# Reading a Binder Interface: DcrB-Related Protein

How does a small protein hold a surface that is greasy in one spot and polar in the next? The target is the DcrB-related protein from Saccharothrix, possibly a single domain of it. Its site mixes oily side chains (Leu31, Ile40, Trp94, Val102) with a run of threonines, a loop holding Gly35 and Arg36, and the acidic Glu66. A binder needs oily groups for the first, hydrogen-bonding partners for the second, and charges that do not clash.

The structures and the outcomes below all come from a computer model; nothing has been measured, and real binding remains unknown.

Target sequence: MTTPPKPTRTRPSITIDLPAGWFFKESYTLLEPTGRANVIVSSEPLDPAITAREYAETQGGLLAGEFPGYEPLGDIQPWRVRGVAEAWLREFSWRPEGSDPVCQIQAYTVRRGRGFTATATTTRAEMWDHRRVLTDVLRSIAVDPGAADAMAATQPAADAVTSTDRPAAGAELSR

The first working design is a 63-residue minibinder. Its helix 1 lies across the site, while strand 3 and nearby loops touch the edge.

Starting binder sequence: LSLLLLKLLAIAVATDSGIPNASVEVKIEKDEEGNNVVTFDVKQDGEVKMRRRFTFPPDFLER

Co-folded model of the target and the binder:
């Protein structure tokens, strides 16, 4: 088996009937070849009035209230997703029952009445080894690829933090 | 198919679901070609709220 040569792929569109009262939830799952990291990108219907910031804050409330051992690594940070004007990023760890702590990075955005969440996952102990690949995957996401091409020249996505104090606003969030 | 992969994927499915106080039930089956078919049921209050199914080839993780 070979790794894909490019980070970019969408699959062909399909059409399916949606029964009354049902909703469409779509996801992509990417697996690191040894199984030590993964990325899930999914979407769900969302009230069009909800902003990307509000969507991200709602997810933060869930994590803080319901995930055992939740520890945010700072506040949410601006992020760039091609095809949208606003996106946010959260890095955090938590301790699933019966497991070593995991570290996750979530990116959030909204478009056309849908909320999109990308979740990168590995163990807390291995995040240093996987961070660059995982953030590169998150940075590569485009919602509505045609519009994403037109928007590609906007400001850079927020990078992981390199500051010893608080992350400076702007590009310097990488480790 | 490693236990770490299954744990991390179940954890990711739980986080992605956004369902509060959820448990994830994992079921593993083999298909006729020897692939591992893994089903993750995200449950809340005993009800399955979301299901994810993944099919892994039998030699996955050999690279």
């Amino acid at each position: 088996m070979t790794t894909p040569p490019k980070p970019t792929r969408t699959r062909p569109s399909i059409t399916i009937d949606l029964p009354a009262g049902w909703f469409f939830k779509e996801s992509y799952t990417l697996l690191e070849p040894t199984g030590r990291a993964n990325v899930i990108v999914s979407s769900e219907p969302l009230d069009p009035a909800i902003t990307a910031r509000e969507y991200a804050e709602t997810q933060g409330g869930l994590l803080a209230g319901e995930f055992p051992g939740y520890e945010p690594l700072g506040d949410i940070q601006p992020w760039r997703v091609r095809g949208v004007a606003e996106a946010w990023l959260r890095e955090f760890s938590w301790r699933p029952e019966g497991s070593d702590p995991v570290c996750q990075i979530q990116a959030y955005t909204v478009r056309r009445g849908r909320g999109f969440t990308a979740t990168a996952t590995t163990t807390r102990a291995e995040m240093w080894d996987h961070r660059r690949v995982l953030t590169d995957v998150l940075r590569s996401i485009a919602v509505d690829p045609g519009a994403a091409d037109a928007m590609a020249a906007t400001q850079p996505a927020a990078d992981a933090v390199t500051s010893t104090d608080r992350p400076a606003a702007g590009a310097e969030l990488s480790r | 198919l490693s236990l770490l992969l299954l744990k991390l994927l179940a954890i990711a499915v739980a986080t992605d679901s956004g369902i509060p106080n959820a448990s994830v039930e994992v079921k593993i089956e083999k298909d006729e070609e020897g692939n591992n078919v893994v089903t993750f049921d995200v449950k809340q209050d005993g009800e399955v709220k979301m299901r994810r199914r993944f099919t892994f080839p039998p030699d996955f993780l050999e690279r």

## 1. A12M

Q: Binder Ala12, in helix 1, sits against target Ile40. The variant carries A12M, a much longer oily side chain. Does the extra bulk help?

A: The model predicts a loss, so Ala12 stays. It gives no trustworthy placement for Met12, so new contacts cannot be read. A likely reason is size: the space beside Ile40 may not admit a long side chain.

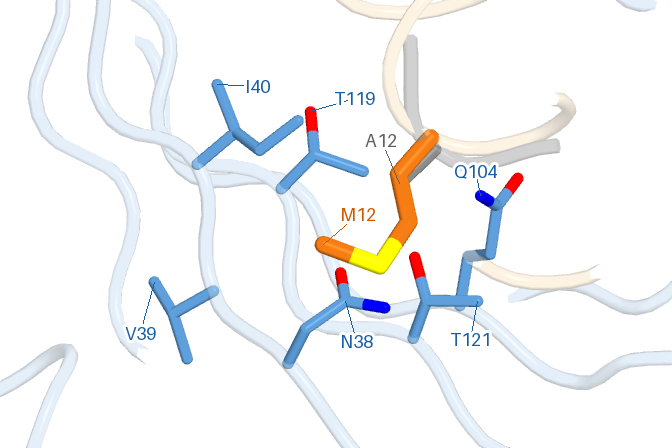
Close-up of A12M laid onto the earlier design's pose, with the old side chain gray, the new one orange, and target residues Asn38, Val39, Ile40, Gln104, Thr119 and Thr121 blue. These views use one predicted model apiece and draw its polar contacts as dashes; the text follows the consensus of the predictions, so the two can differ.

## 2. L61A

Q: Binder Leu61, in a loop near the chain's end, rests on target Thr34. L61A trims it to a methyl group. How much does that contact matter?

A: Hardly at all, by prediction: the variant scores level with the working design, which is kept. Ala61 has no lasting contact with the target. The leucine's contact with Thr34 probably contributes little.

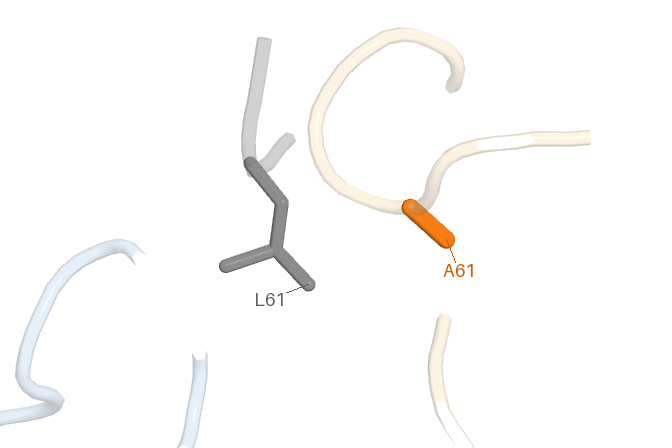
Close-up of L61A, with the old binder laid onto the new pose and no target residue near enough to be drawn.

## 3. N21R + F54N

Q: Binder Asn21, in a loop, only grazes target Glu66; binder Phe54, in strand 3, lies against target Thr29. The variant pairs N21R, which brings a positive charge near an acid, with F54N, which swaps an aromatic ring for a polar amide. What is the net effect?

A: A predicted loss, and neither substitution is carried forward. Neither new side chain is placed reliably, and the pair cannot be separated here. One possibility is that losing the oily ring at 54 costs more than a charge near Glu66 returns.

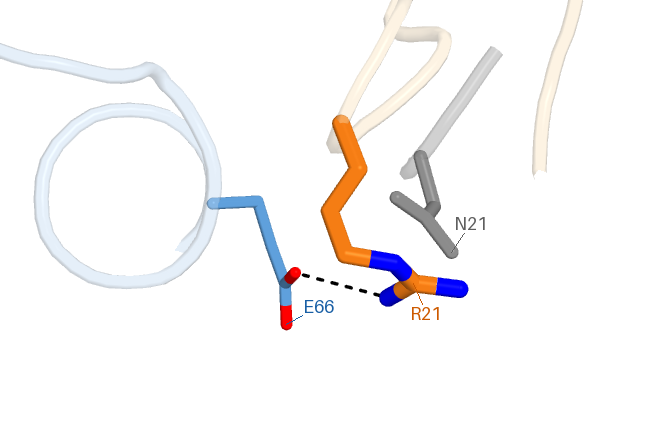
Close-up of N21R, with target residue Glu66 drawn.

## 4. F56V

Q: Binder Phe56, in strand 3, packs against target Leu31. F56V keeps the position oily but makes it smaller. Is oiliness enough?

A: Not according to the model, which predicts a loss; Phe56 remains. Val56 has no dependable placement. The smaller side chain probably covers less of Leu31 than the aromatic ring does.

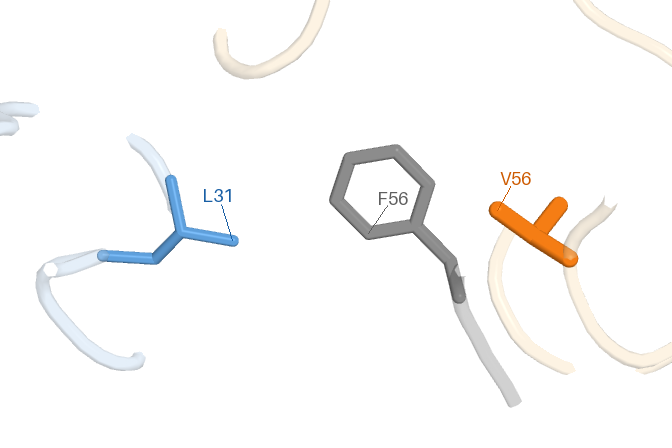
Close-up of F56V, with target residue Leu31 drawn.

## 5. L3E + M50E

Q: Binder Leu3, in helix 1, has no lasting target contact, and Met50, in strand 3, only brushes target Lys25. The variant makes both acidic, with L3E and M50E. Does adding charge at the margin pay?

A: Yes, a predicted gain, and both substitutions join the working design. The contacts do not explain it: neither glutamate holds the target steadily, and binder Arg52 even loses its hydrogen bond to target Ser27. A negative charge in the neighborhood of Lys25 may help, but the two substitutions cannot be told apart.

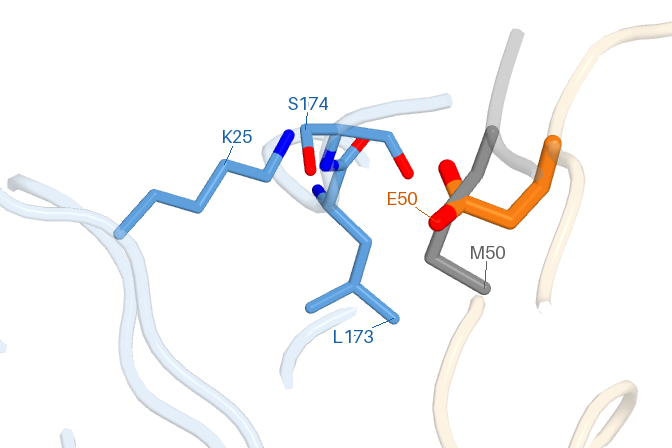
Close-up of M50E, with target residues Lys25, Leu173 and Ser174 drawn.

## 6. K7I + F56Y

Q: Binder Lys7, in helix 1, lightly touches target Gly98, and Phe56 still covers target Leu31. The variant combines K7I, trading charge for oil, with F56Y, adding a hydroxyl to the ring. What follows?

A: A large predicted loss, so Lys7 and Phe56 both stay. Neither replacement is confidently placed, and this variant alone cannot assign the damage. Tyrosine's added polarity beside Leu31 and the lost lysine charge are both candidates.

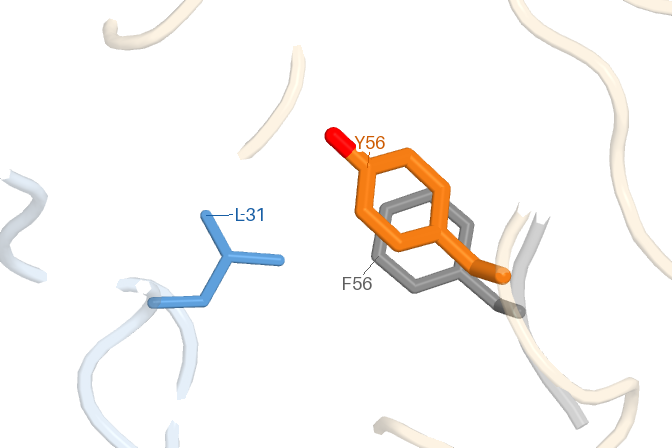
Close-up of F56Y, with target residue Leu31 drawn.

## 7. D16N

Q: Binder Asp16, in helix 1, packs on target Ile40 and hydrogen-bonds to target Ser42. D16N removes the charge and keeps nearly the same shape. Is the charge useful?

A: It seems not: the model predicts a gain, and Asn16 enters the working design. Asn16 keeps both old contacts, packs on Thr119, and adds hydrogen bonds to Thr119 and to the backbone of Thr117. The pose also shifts. A neutral amide probably suits these polar, uncharged neighbors better than an acid.

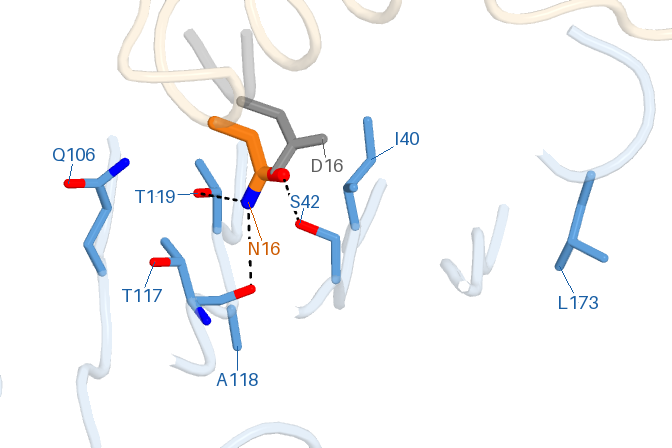
Close-up of D16N, with target residues Ile40, Ser42, Gln106, Thr117, Ala118, Thr119 and Leu173 drawn.

## 8. K7M

Q: Binder Lys7 lies lightly against target Gly98 and Ser99. K7M keeps a long side chain but drops the charge. Can length stand in for it?

A: No, by a large predicted loss; Lys7 stays. Met7 retains only a faint touch on Ser99, and the pose moves. So slight a change in contact does not account for so large a drop, though the lost positive charge may be part of it.

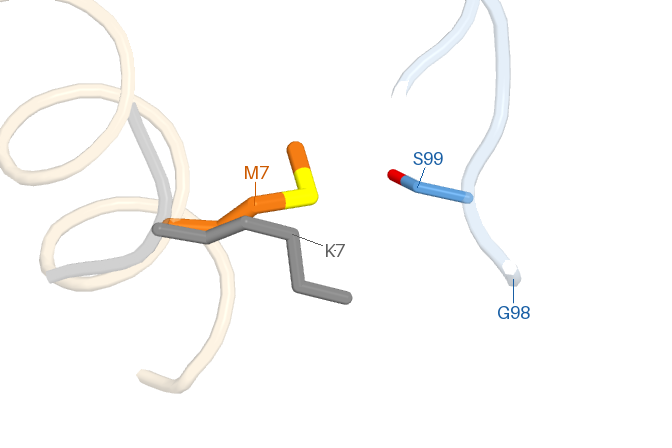
Close-up of K7M, with target residues Gly98 and Ser99 drawn.

## 9. A14L

Q: Binder Ala14, in helix 1, barely reaches target Phe67. A14L offers a larger oily side chain. Does it find something to hold?

A: The model predicts a gain, and Leu14 is carried forward. It now packs on Phe67, while the pose shifts and neighboring Thr15 gives up its contact with Leu62's neighbor, Leu63. Oily contact with the aromatic ring is the likely benefit.

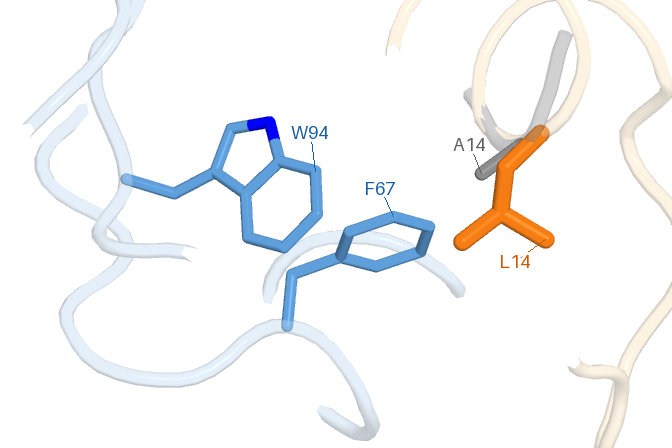
Close-up of A14L, with target residues Phe67 and Trp94 drawn.

## 10. I11T

Q: Binder Ile11, in helix 1, packs on target Trp94, Pro96 and Val102. I11T replaces it with a smaller, partly polar residue. How costly is that in so oily a spot?

A: No real change is predicted, and Ile11 is retained. Thr11 still packs on Trp94 and Val102 and loses only Pro96. Its remaining methyl group may preserve enough oily contact.

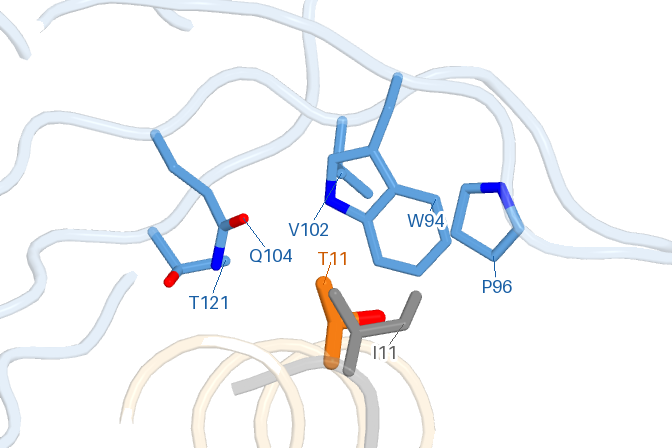
Close-up of I11T, with target residues Trp94, Pro96, Val102, Gln104 and Thr121 drawn.

## 11. N16Q

Q: Binder Asn16 packs on target Ile40 and Thr119, and hydrogen-bonds to Ser42, Thr119 and the backbones of Ile40 and Thr117. N16Q keeps the amide on a longer arm. Does the reach matter?

A: The prediction is a draw, so Asn16 stays. Gln16 still bonds to Ser42, Thr119 and the Thr117 backbone, exchanging the Ile40 backbone for that of Thr119. Elsewhere, Leu14 loses Phe67. The shared amide chemistry probably explains the similar result.

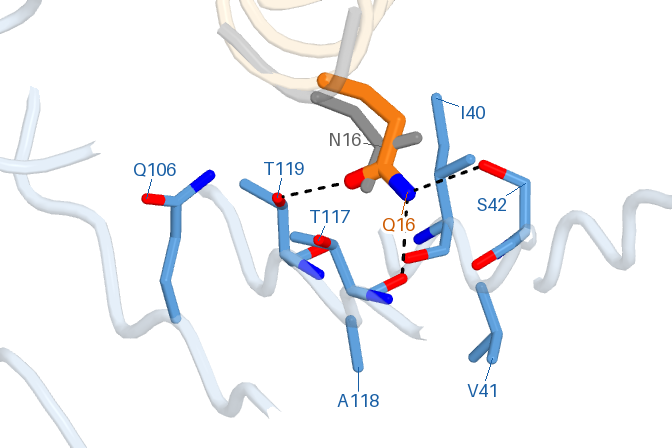
Close-up of N16Q, with target residues Ile40, Val41, Ser42, Gln106, Thr117, Ala118 and Thr119 drawn.

## 12. N21E + R52T

Q: Binder Asn21 hydrogen-bonds to target Glu66 through its backbone. Binder Arg52, in strand 3, hydrogen-bonds to target Ser27 despite lying near the like-charged Lys25. The variant joins N21E with R52T. Which matters more, the relieved clash or the new acid?

A: The pair brings a large predicted loss and is not adopted. Neither new side chain is placed with confidence, so the shares stay unknown. Glu21 would put a second negative charge near Glu66, a plausible source of repulsion.

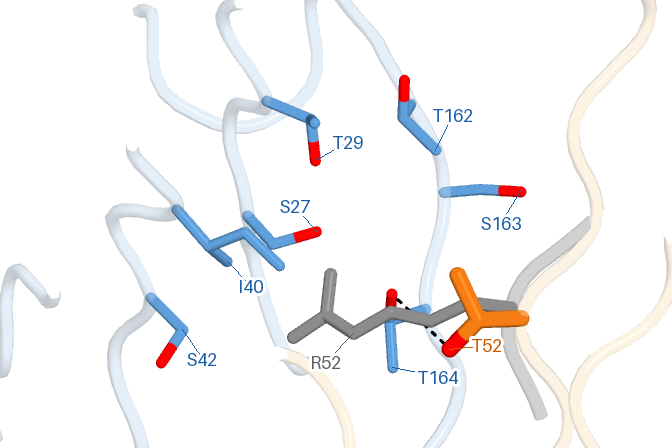
Close-up of R52T, with target residues Ser27, Thr29, Ile40, Ser42, Thr162, Ser163 and Thr164 drawn.

## 13. L5Q + N16D

Q: Binder Leu5, in helix 1, packs on target Gly35, while Asn16 holds its network around Ile40, Ser42, Thr117 and Thr119. The variant makes position 5 polar with L5Q and restores the acid with N16D. What happens?

A: A predicted loss; Leu5 and Asn16 stay. Gln5 still packs on Gly35, but Asp16 keeps only Ile40 and Ser42. The pose shifts too, and Leu9 and Leu14 lose Asn38 and Phe67. The reduced hydrogen bonding at 16 agrees with the earlier D16N result, though L5Q may also contribute.

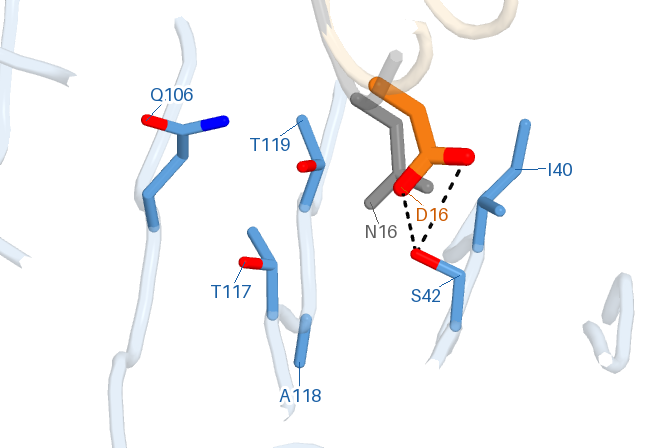
Close-up of N16D, with target residues Ile40, Ser42, Gln106, Thr117, Ala118 and Thr119 drawn.

## 14. N21H

Q: Binder Asn21 bonds to target Glu66 through its backbone alone. N21H supplies a ring that can also hydrogen-bond. Is a second link worth having?

A: The model sees no meaningful difference, so Asn21 stays. His21 keeps the backbone bond, adds one from its side chain, and packs on Glu66. The contacts do not show why these extras bring no gain.

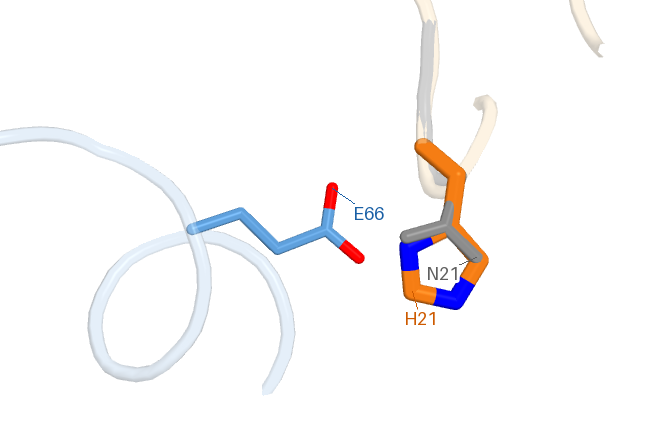
Close-up of N21H, with the old binder laid onto the new pose and target residue Glu66 drawn.

## 15. V13L

Q: Binder Val13, in helix 1, just grazes target Ile40. V13L extends the oily side chain. Does fuller contact follow, and does it count?

A: Contact follows, since Leu13 packs on Ile40, but the predicted outcome is unchanged and Val13 remains. The added oily contact is probably too small to register.

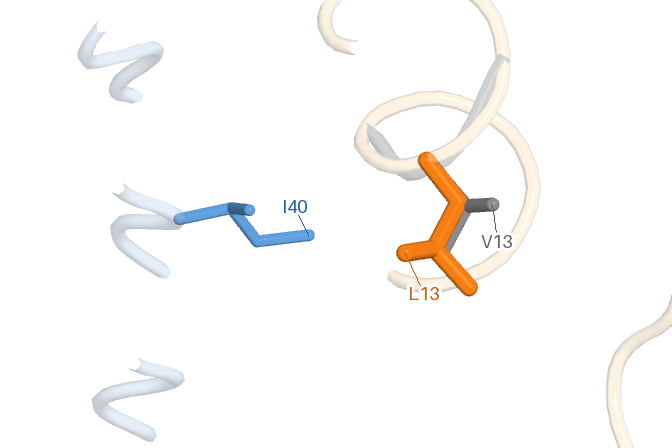
Close-up of V13L, with target residue Ile40 drawn.

## 16. L4D

Q: Binder Leu4, in helix 1, lies on target Arg36. L4D offers that arginine an opposite charge. Which partner suits it better?

A: Neither, by prediction: the result is level, and Leu4 is kept. Asp4 forms a salt bridge with Arg36 in place of the leucine's packing. The two kinds of contact may simply offset each other.

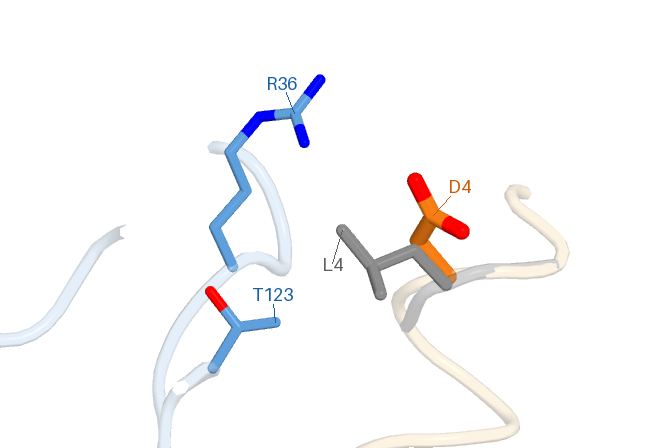
Close-up of L4D, with target residues Arg36 and Thr123 drawn.

## 17. L8A

Q: Binder Leu8, in helix 1, packs on target Arg36, Thr122 and Thr123, and its backbone hydrogen-bonds to Asn38. L8A cuts away most of the side chain. Can the backbone bond carry the position?

A: It cannot, on a large predicted loss, and Leu8 stays. Ala8 keeps the bond to Asn38 but none of the side-chain packing, and the pose shifts. The missing oily bulk is the likely cause.

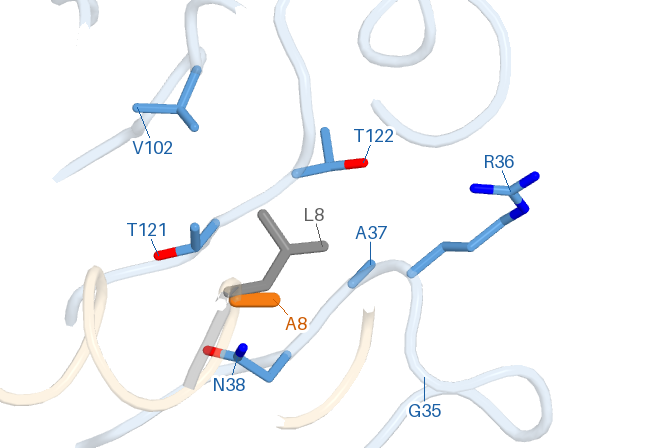
Close-up of L8A, with target residues Gly35, Arg36, Ala37, Asn38, Val102, Thr121 and Thr122 drawn.

## 18. F54L

Q: Binder Phe54 packs on target Thr29. F54L retains an oily side chain but removes the ring. Is aromaticity needed here?

A: Apparently not: the predicted outcome holds steady, and Phe54 is retained. Leu54 still packs on Thr29, although the pose shifts. An oily group of either shape seems sufficient.

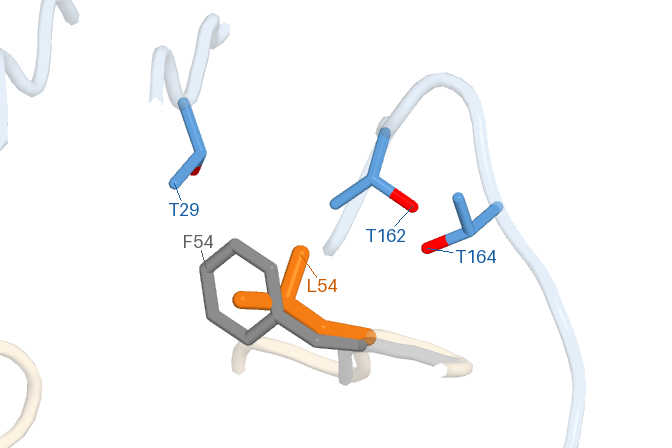
Close-up of F54L, with the old binder laid onto the new pose and target residues Thr29, Thr162 and Thr164 drawn.

## 19. L5F + A12G

Q: Binder Leu5 packs on target Gly35, and Ala12 on target Ile40. The variant enlarges one with L5F and shrinks the other to nothing with A12G. Does the exchange pay?

A: The model predicts a gain, and both substitutions enter the working design. Phe5 packs on Leu31 as well as Gly35, while Gly12 lightly touches several residues, including Ile40 and Thr121. Val13 now packs on Ile40, though Leu4 loses Arg36 and Leu14 loses Phe67. The wider oily reach of Phe5 may help, but the pair's credit cannot be divided.

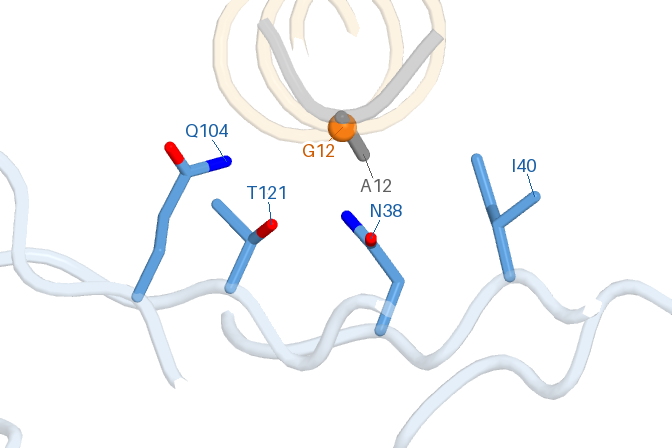
Close-up of A12G, with target residues Asn38, Ile40, Gln104 and Thr121 drawn.

## The final design

This last variant is the overall best, with a large predicted gain over the start. It carries L3E, L5F, A12G, A14L, D16N and M50E.

Final binder sequence: LSELFLKLLAIGVLTNSGIPNASVEVKIEKDEEGNNVVTFDVKQDGEVKERRRFTFPPDFLER

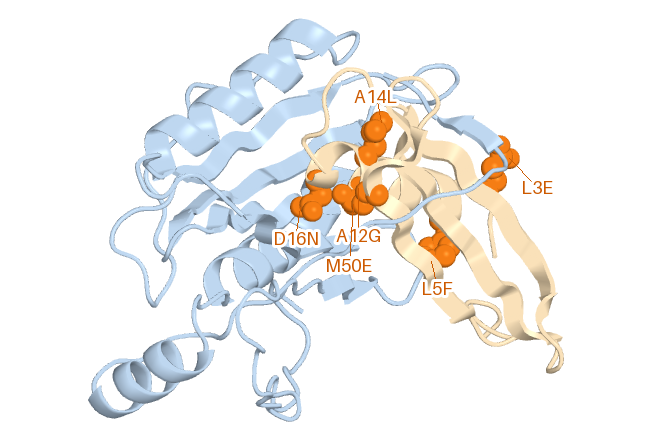
The whole final complex, with the target pale blue, the binder pale orange, and the side chains that differ from the start shown as orange spheres.

## What this target wants from a binder

The predictions favor a helix that alternates oily and polar contacts. Position 8 needs an oily side chain with bulk, set against Arg36, Thr122 and Thr123. Position 16 favors a neutral amide near Ser42, Thr117 and Thr119; asparagine and glutamine score alike, and aspartate looks weaker. Position 12 should avoid methionine's bulk; glycine appears in a winning pair, so its own value is unproven, as is that of phenylalanine at 5.

Leucine at 14 is favored over alanine, though its contact with Phe67 does not last into the final design, where it packs on Arg175 instead. Lysine at 7 should stay: methionine there is heavily penalized, for reasons the contacts leave unclear.

In strand 3, position 56 favors phenylalanine over valine against Leu31; tyrosine was tried only alongside a change at Lys7. Position 54 accepts phenylalanine or leucine. Positions 4, 11, 13 and 61 tolerate the single changes tried, and 21 tolerates histidine. An acid at 21, near Glu66, is best avoided, though it was tested only with a second change. Glutamates at 3 and 50 help as a pair, without a clear contact to explain them.